Side-chain substitutions in a minibinder directed at a Saprospiraceae FMN reductase

The target, an FMN reductase from a Saprospiraceae bacterium, has the sequence: MKNRCTLIQASSRSNGDTGIFSNKLRQHFDVNFVDLNALQIGQYDYEEKNRDDDFIPTISNIINISDTIILLTPIYWYTMSGLLKTFLDRFTDLLKNEISTGRKLRGMNLGYMSVSNDENLSYDFEMPVRMSAEYLGMKYLGHEHFSVNGGWVSELSIEKLKKYMDKLTI

The starting design, a 70-residue helical minibinder, has the sequence: SERDERIVALLDEYSDEAQEAGDHKAMLALFIAKAGVAHGKKSPEQILEFYADAGDEELLAIFREIFDEA

Predicted structure:
Amino acid sequence: MKNRCTLIQASSRSNGDTGIFSNKLRQHFDVNFVDLNALQIGQYDYEEKNRDDDFIPTISNIINISDTIILLTPIYWYTMSGLLKTFLDRFTDLLKNEISTGRKLRGMNLGYMSVSNDENLSYDFEMPVRMSAEYLGMKYLGHEHFSVNGGWVSELSIEKLKKYMDKLTI
Amino acid sequence: SERDERIVALLDEYSDEAQEAGDHKAMLALFIAKAGVAHGKKSPEQILEFYADAGDEELLAIFREIFDEA
């Protein structure tokens, strides 16, 4: 089995429920791991004030070692965390200033995972990431939502995770 | 601090060695830890706690070696 999958955790709290879920995922699957909360990644800036922060070296490392990127976020106000949104906004740099790096995204897989107390979502949570994947030429693997309740990851959530990850072996 | 600078240098050296060995998981973990310490966002204690909680004994051992050497 290949560890060419990188899990990107986009939570401002490394040890919250999102972190608990990511630890469980990493206990079952051998993936590379990025904690965005450890990095200095500033907002997209038209004047490129943040061009020397951690974004470019981080995304370049991920692209060089991965076939698959999985974005993992808590739900804040019906969408991804602000940390994940900031990270995705910086992809504009890959279309303007780092075009050769951005082109390497084509054909890569992009997965999307969310965590909250709820078992299911009743709204189109995945649209921004799905459409971004399409625009970047990535293969969108779909979104899956996982319930973490009181620091506990249910057996149902583990089975959903195993089913989701089975798509990567094909 | 001077210790933090030493830690960053060691993390960088270990990350380069992991890359040369083709150990991409270790290379990336060391790179992320280097960024976290360099920007004052993570302490050695926080890094050790994270990998202990994750049950990643190989990476935990590597980070302990680095922090003890520094």

The site centres on a target strand, Asn32 to Asp35, and the segment after it, Ala38 to Gln40. It is flanked by one helix bearing Asn23, Arg26 and Gln27 and another running from Asp54 to Ile65. The binder meets it mainly through its second helix, with help from the following loop and third helix. Nothing here is measured: structures and binding effects alike are computed. Each mutant is compared with the best design so far, called the baseline.

1. Predicted affinity after changing alanine 21 to aspartate and isoleucine 32 to threonine turns out higher. Position 21, in the first helix, has no lasting target contact in either form. In the second helix, Ile32 rests against the target's Val34 and Leu39, whereas the smaller Thr32 only brushes that stretch. Lighter contact does not obviously explain a gain, and neither substitution can be credited alone. Both enter the baseline.

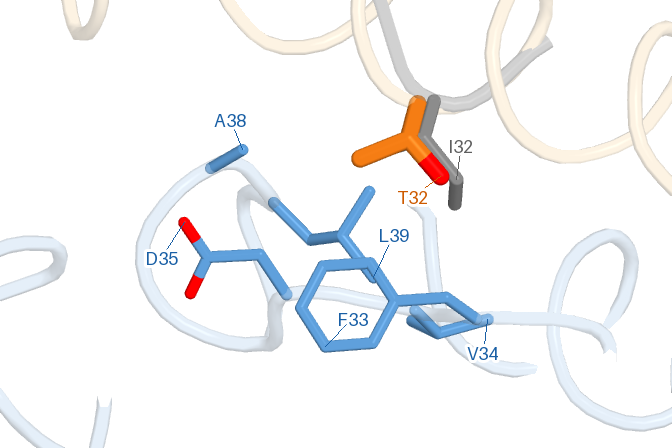
Isoleucine 32 to threonine beside target residues Phe33 to Asp35, Ala38 and Leu39, with the old side chain gray, the new one orange and the target blue. Dashes in these pictures mark polar contacts in a single prediction; a bond that most other predictions lack is treated as absent in the text.

2. Changing methionine 27 to lysine and alanine 54 to asparagine is expected to weaken the complex greatly. Met27 lies against the target's Asn61 and Ile65, while lysine only grazes Asn61. In the third helix, Asn54 forms a hydrogen bond to the target's Arg26, which alanine hardly reaches. Lost nonpolar contact, crowding at position 54, or both may outweigh that bond.

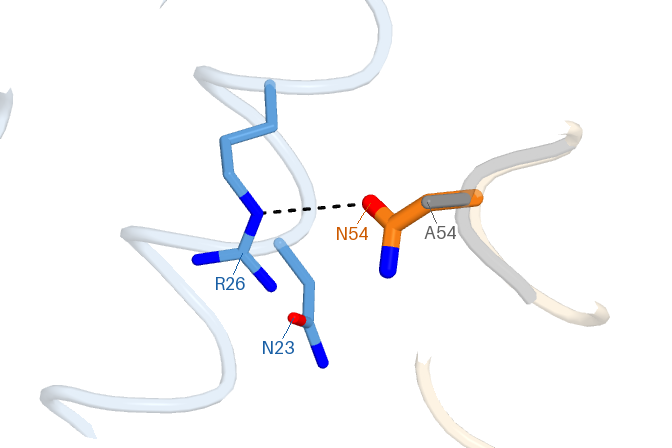
Alanine 54 to asparagine near the target's Asn23 and Arg26, with the old binder laid onto the new pose.

3. With glutamate 49 changed to lysine and alanine 54 to leucine, predicted binding suffers badly. The faint contact of position 49 with the target's Asn15 disappears, and Leu54 presses against the target's Asn23 and Arg26. A bulky hydrocarbon may suit these polar neighbours poorly, although the charge reversal could also be responsible.

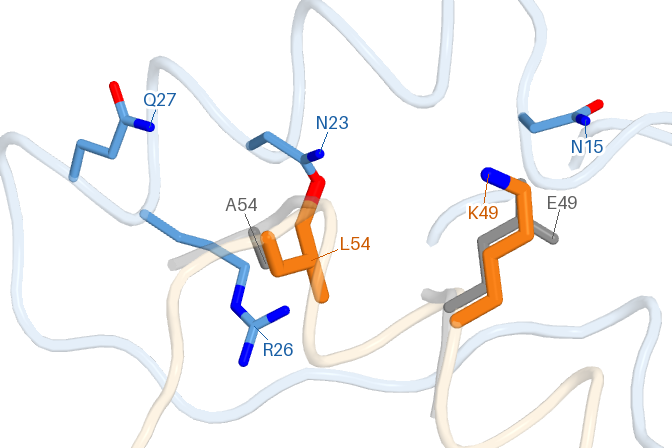
Alanine 54 to leucine and glutamate 49 to lysine, with the target's Asn15, Asn23, Arg26 and Gln27.

4. Computed affinity after changing alanine 35 to valine and glutamate 49 to lysine is much lower. Val35 leans on the target's Leu39 and Asp54, which alanine only skims, and Lys49 again finds no stable partner. The backbone hydrogen bond from the binder's Gly36 to the target's Ala38 is lost, suggesting that the branched valine holds the second helix away from the surface.

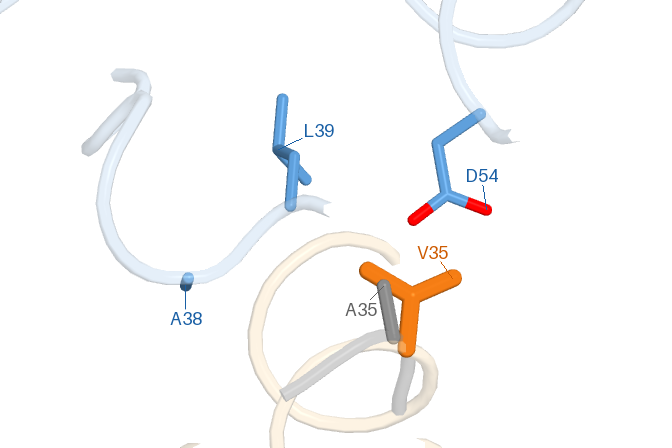
Alanine 35 to valine beside the target's Ala38, Leu39 and Asp54.

5. Changing phenylalanine 31 to leucine and alanine 54 to valine is predicted to leave a far weaker complex. The Phe31 ring covers the target's Pro57 and Thr58; leucine gives up both and just reaches Asn61. Val54, like leucine before it, meets the target's Asn23 and Arg26. Either substitution could be costly.

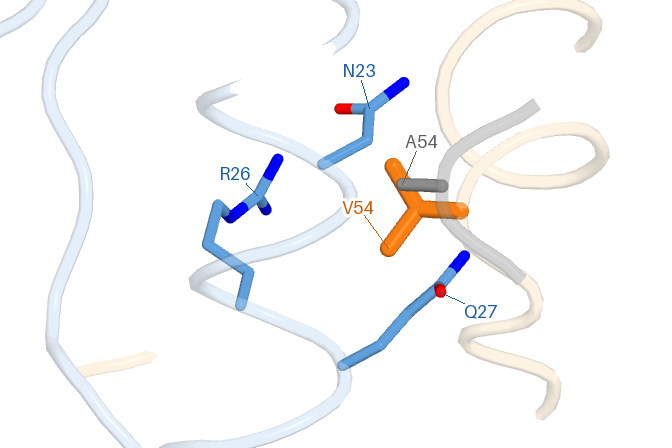
Alanine 54 to valine beside the target's Asn23, Arg26 and Gln27.

6. As for alanine 54 to lysine alone, modelled binding deteriorates sharply. Lysine brings a positive charge close to the target's Arg26, so repulsion is likely. Since asparagine, leucine and valine here also accompany large losses, the shared problem may be too little room for anything larger than alanine.

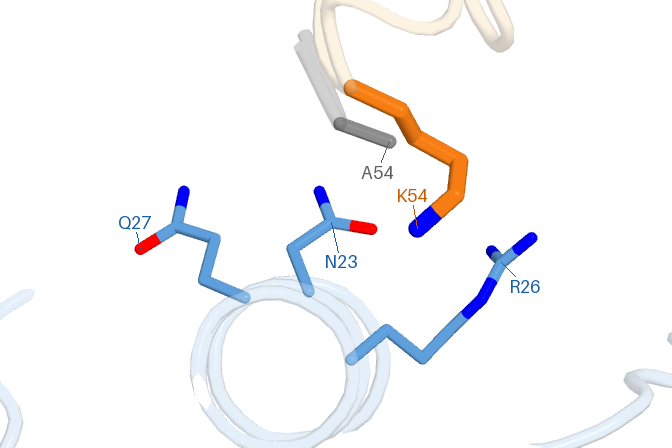
Alanine 54 to lysine with the target's Asn23, Arg26 and Gln27.

7. Affinity following phenylalanine 31 to methionine and threonine 32 to glutamine is predicted to fall steeply. Met31 keeps the target's Thr58 but loses Pro57. Gln32 hydrogen-bonds to the target backbone at Phe33 and Asp35 and lies against Val34 and Leu39, yet the binder's Gly36 loses its backbone bond to Ala38. The longer glutamine may make its contacts at the expense of the helix's seating.

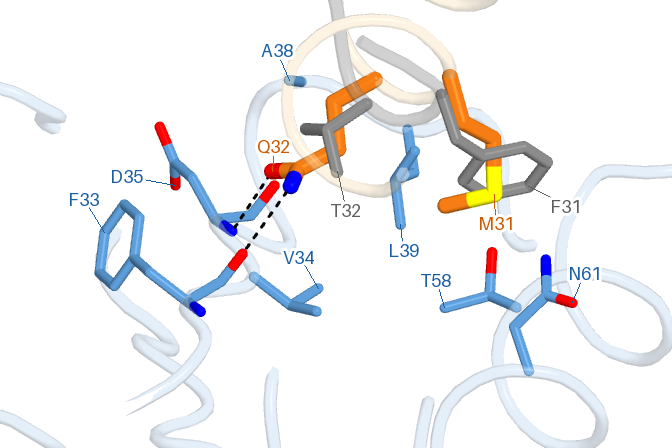
Threonine 32 to glutamine and phenylalanine 31 to methionine, with target residues including Phe33 to Asp35, Leu39 and Thr58.

8. The single substitution of leucine 28 to histidine is expected to weaken the complex severely. Leu28, in the second helix, sits against the target's Phe33 and Val34. The mutant cannot be placed reliably, so its contacts are unknown, but a polar ring plausibly fits this hydrophobic patch poorly.

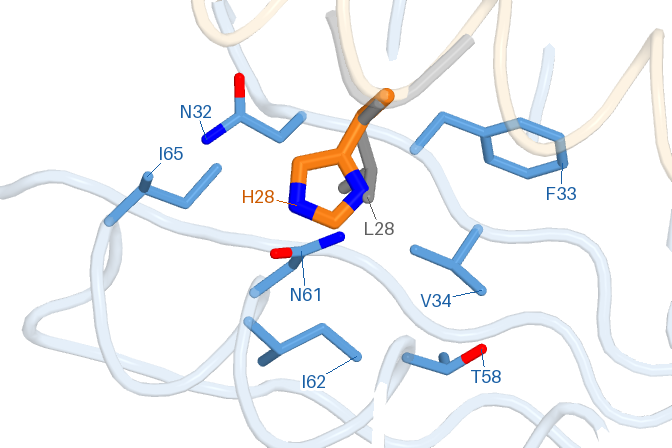
Leucine 28 to histidine among target residues including Phe33, Val34, Ile62 and Ile65.

9. With tyrosine 51 changed to isoleucine and aspartate 53 to serine, predicted binding is much poorer. In the baseline these third-helix residues make only glancing contacts, Tyr51 with the target's Arg26 and Asp53 with its Asn23 and Gln27. The mutant's position is uncertain, and such light contacts do not explain the loss.

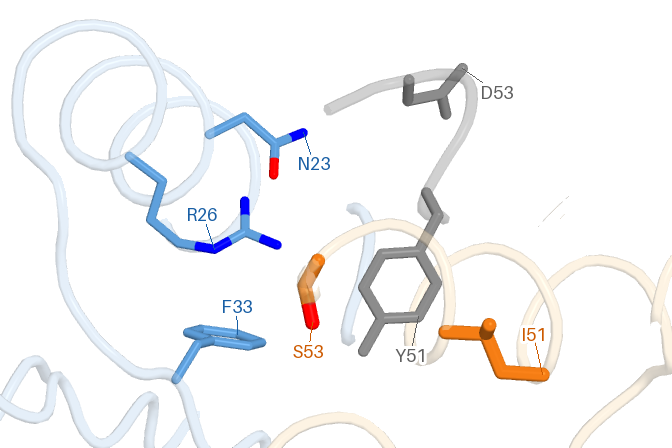
Aspartate 53 to serine and tyrosine 51 to isoleucine near the target's Asn23, Arg26 and Phe33, with the mutant laid onto the earlier design's pose.

10. Modelled affinity after changing histidine 24 to valine and phenylalanine 31 to lysine is far lower. Val24 preserves the contact with the target's Ile65, but Lys31 leaves Pro57 and Thr58 for Asn61. The binder's Met27 loses Asn61 and Ile65, and its Lys25 loses a backbone bond to Asn32. Removing the ring may unsettle this end of the helix, though the substitutions are not separated.

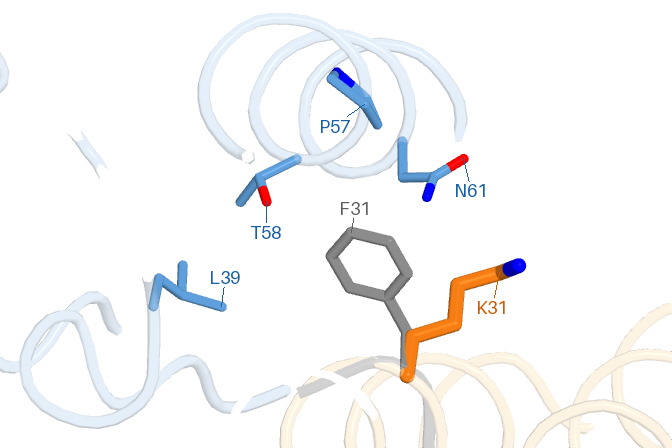
Phenylalanine 31 to lysine with the target's Leu39, Pro57, Thr58 and Asn61.

11. Changing phenylalanine 31 to leucine and phenylalanine 50 to tyrosine is expected to weaken the complex, though less drastically than in mutant 5. In the third helix, Tyr50 retains the contact with the target's Phe33, whereas Leu31 again abandons Pro57 and Thr58. That lost cover is the likelier cause.

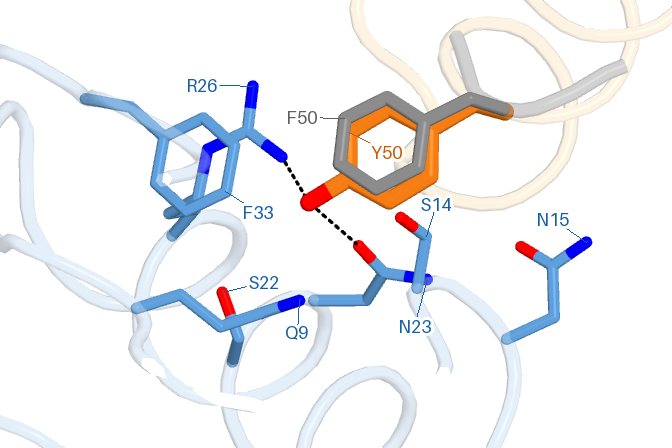
Phenylalanine 50 to tyrosine, with target residues including Asn15, Asn23, Arg26 and Phe33.

12. On changing phenylalanine 50 to methionine, predicted binding improves. Methionine keeps the target's Phe33 and also reaches Asp35. Elsewhere the binder's Lys41 gains contact with Ala38, its Lys42 regains a salt bridge to Asp35 lost in mutant 1, and its Asp53 forms a backbone hydrogen bond with Gln27. A flexible chain may let the third helix settle better than a rigid ring does. Met50 joins the baseline.

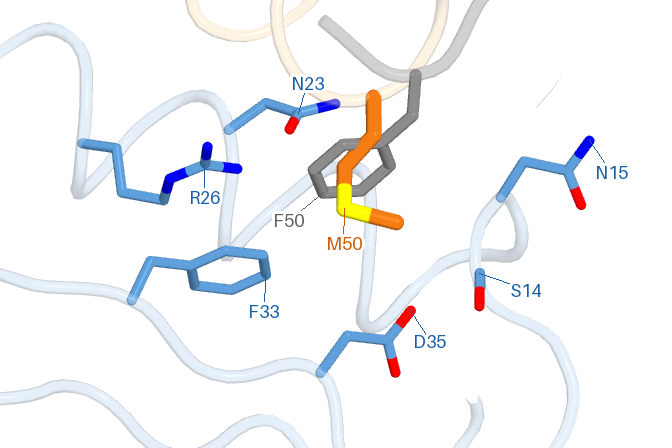
Phenylalanine 50 to methionine, with target residues including Arg26, Phe33 and Asp35.

13. Computed affinity following leucine 28 to histidine and tyrosine 51 to glutamine turns out much lower. Leu28 now lies among the target's Val34, Ile62 and Ile65; histidine keeps the isoleucines but exchanges Val34 for the polar Asn32 and Asn61. Position 51 trades contact with the target's Phe33 for a hydrogen bond to Arg26. Given mutant 8, histidine alone could account for the loss.

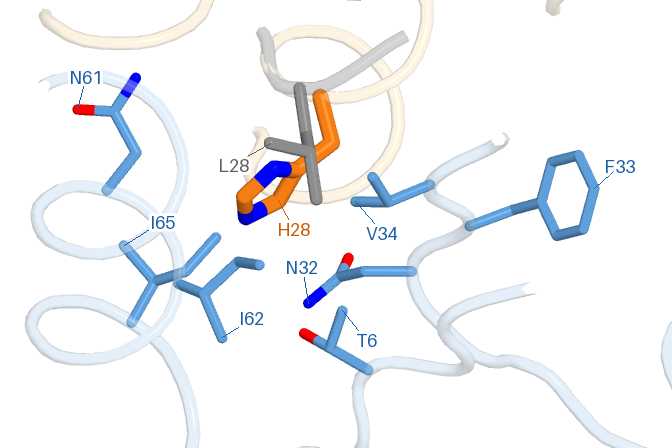
Leucine 28 to histidine among target residues including Asn32, Val34, Asn61, Ile62 and Ile65.

14. Changing glutamate 65 to arginine is expected to leave the complex essentially unchanged. Neither side chain, in the binder's fourth helix, holds a contact with the target, which probably explains why reversing the charge matters so little. The baseline keeps glutamate.

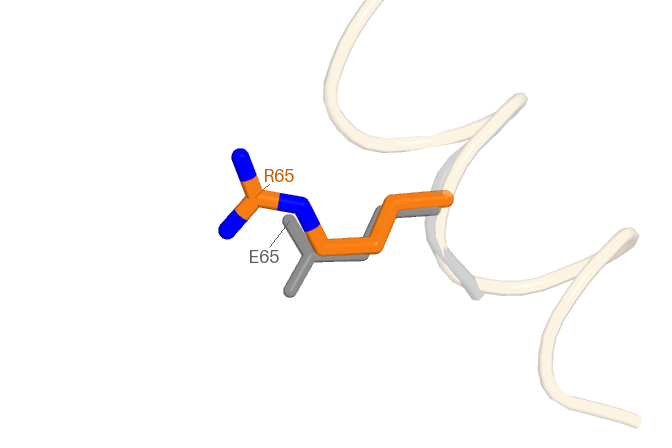
Glutamate 65 to arginine, with no target residue near enough to be drawn.

15. In the case of aspartate 53 to glutamate, modelled binding is largely unaffected. The backbone hydrogen bond with the target's Gln27 persists and the charge is conserved, so the added length seems to offer nothing. The baseline keeps aspartate.

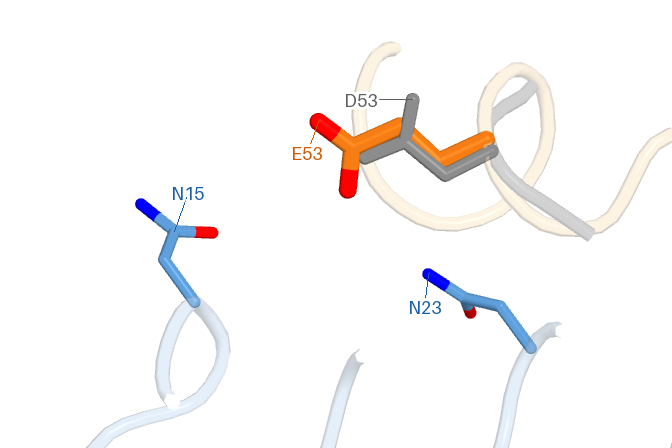
Aspartate 53 to glutamate near the target's Asn15 and Asn23.

16. Predicted affinity after changing serine 15 to glutamine and histidine 39 to arginine is higher. Gln15, in the first helix, just reaches the target's Asn61. His39, in the second, touches the target's Gln40 and hydrogen-bonds to its Asp54. Arginine keeps Gln40 and, on the target, forms a salt bridge with Asp54, lies along Asp53 and bonds to the Asp52 backbone. The binder's Met50 shifts from Phe33 towards Ala38 and gains a backbone bond with Arg26, while its Lys42 loses the salt bridge. A long cation suits this acidic stretch and probably drives the gain, although it is not tested alone. Both substitutions are carried forward.

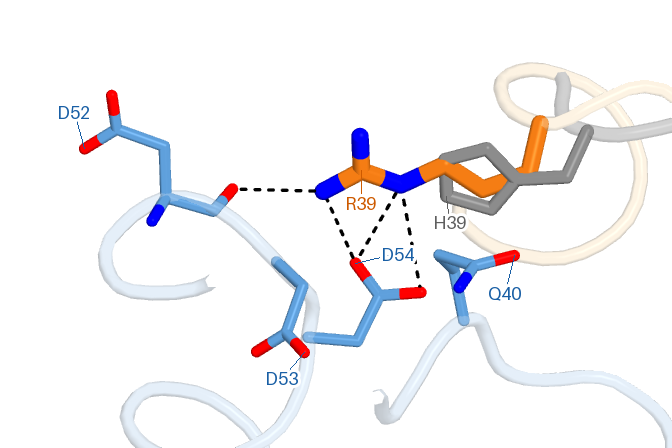
Histidine 39 to arginine beside the target's Gln40, Asp52, Asp53 and Asp54.

17. Changing lysine 41 to tyrosine and glutamate 49 to leucine is predicted to weaken the complex considerably. Tyr41, in the binder's loop, keeps the target's Ala38 and Leu39 and adds a hydrogen bond to Gln40, but the binder's Arg39 loses its bond to the Asp52 backbone. Leu49 drops the faint contact with the target's Asn15. Every replacement of Glu49 accompanies a large loss, though always alongside another substitution.

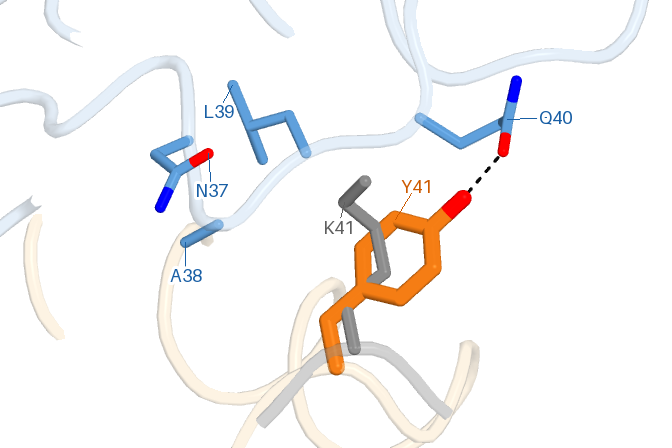
Lysine 41 to tyrosine beside the target's Asn37 to Gln40.

18. With alanine 35 changed to aspartate and tyrosine 51 to lysine, computed binding suffers heavily. No dependable placement emerges, so explanations are tentative. Aspartate would add bulk and negative charge near the target's Asp54, where alanine fits with little contact, and lysine removes the ring that rests on the target's Phe33.

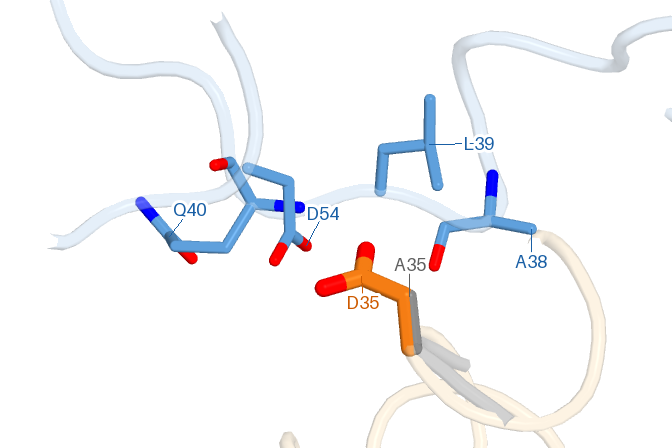
Alanine 35 to aspartate near the target's Ala38 to Gln40 and Asp54, with the mutant laid onto the earlier design's pose.

19. Predicted affinity following histidine 24 to phenylalanine is about the same. Either ring lies against the target's Ile65, suggesting that polarity matters little here, although the binder's Met50 loses its backbone bond with Arg26. The baseline keeps histidine.

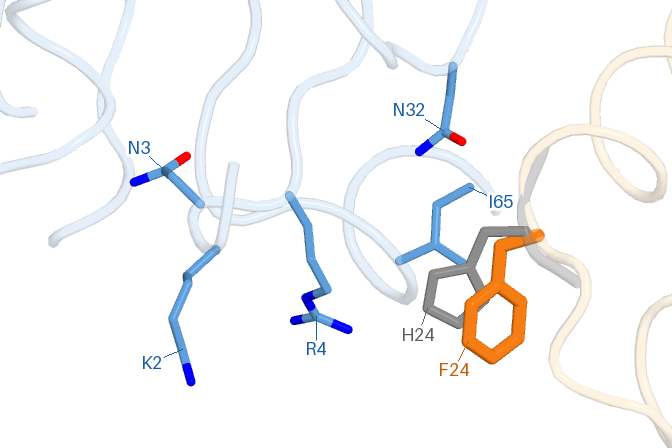
Histidine 24 to phenylalanine, with target residues including Arg4, Asn32 and Ile65.

The best design overall is mutant 16, which carries Gln15, Asp21, Thr32, Arg39 and Met50. It is predicted to bind far better than the starting design, with a confidently modelled interface.

Its sequence is: SERDERIVALLDEYQDEAQEDGDHKAMLALFTAKAGVARGKKSPEQILEMYADAGDEELLAIFREIFDEA

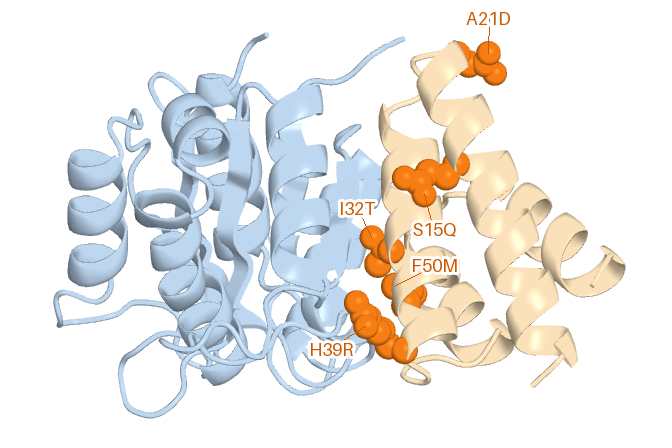
The final complex, with the target pale blue, the binder pale orange and side chains that differ from the start as orange spheres.

The predictions favor a binder whose second helix presents nonpolar side chains to the target: Leu28 against Val34, Ile62 and Ile65, Met27 against Asn61 and Ile65, and an aromatic Phe31 over Pro57 and Thr58. They favor small residues at binder positions 32 and 35, which appear to let Gly36 reach the backbone of the target's Ala38. Charges complement their surroundings, with the binder's Arg39 at the target's Asp52 to Asp54, its Lys25 at Asp30 and its Asp56 at Arg26. The third helix does best with flexible methionine at 50, Tyr51 against the target's Phe33, and alanine at 54.

The predictions argue against histidine at binder position 28, against losing the ring at 31, and against enlarging position 54, particularly with a positive charge beside the target's Arg26. Replacing Glu49 or Tyr51 also looks risky, though that evidence, like much of the rest, comes from paired substitutions. Added contacts are no guarantee of better predicted binding, since several mutants gain a hydrogen bond and still fare much worse.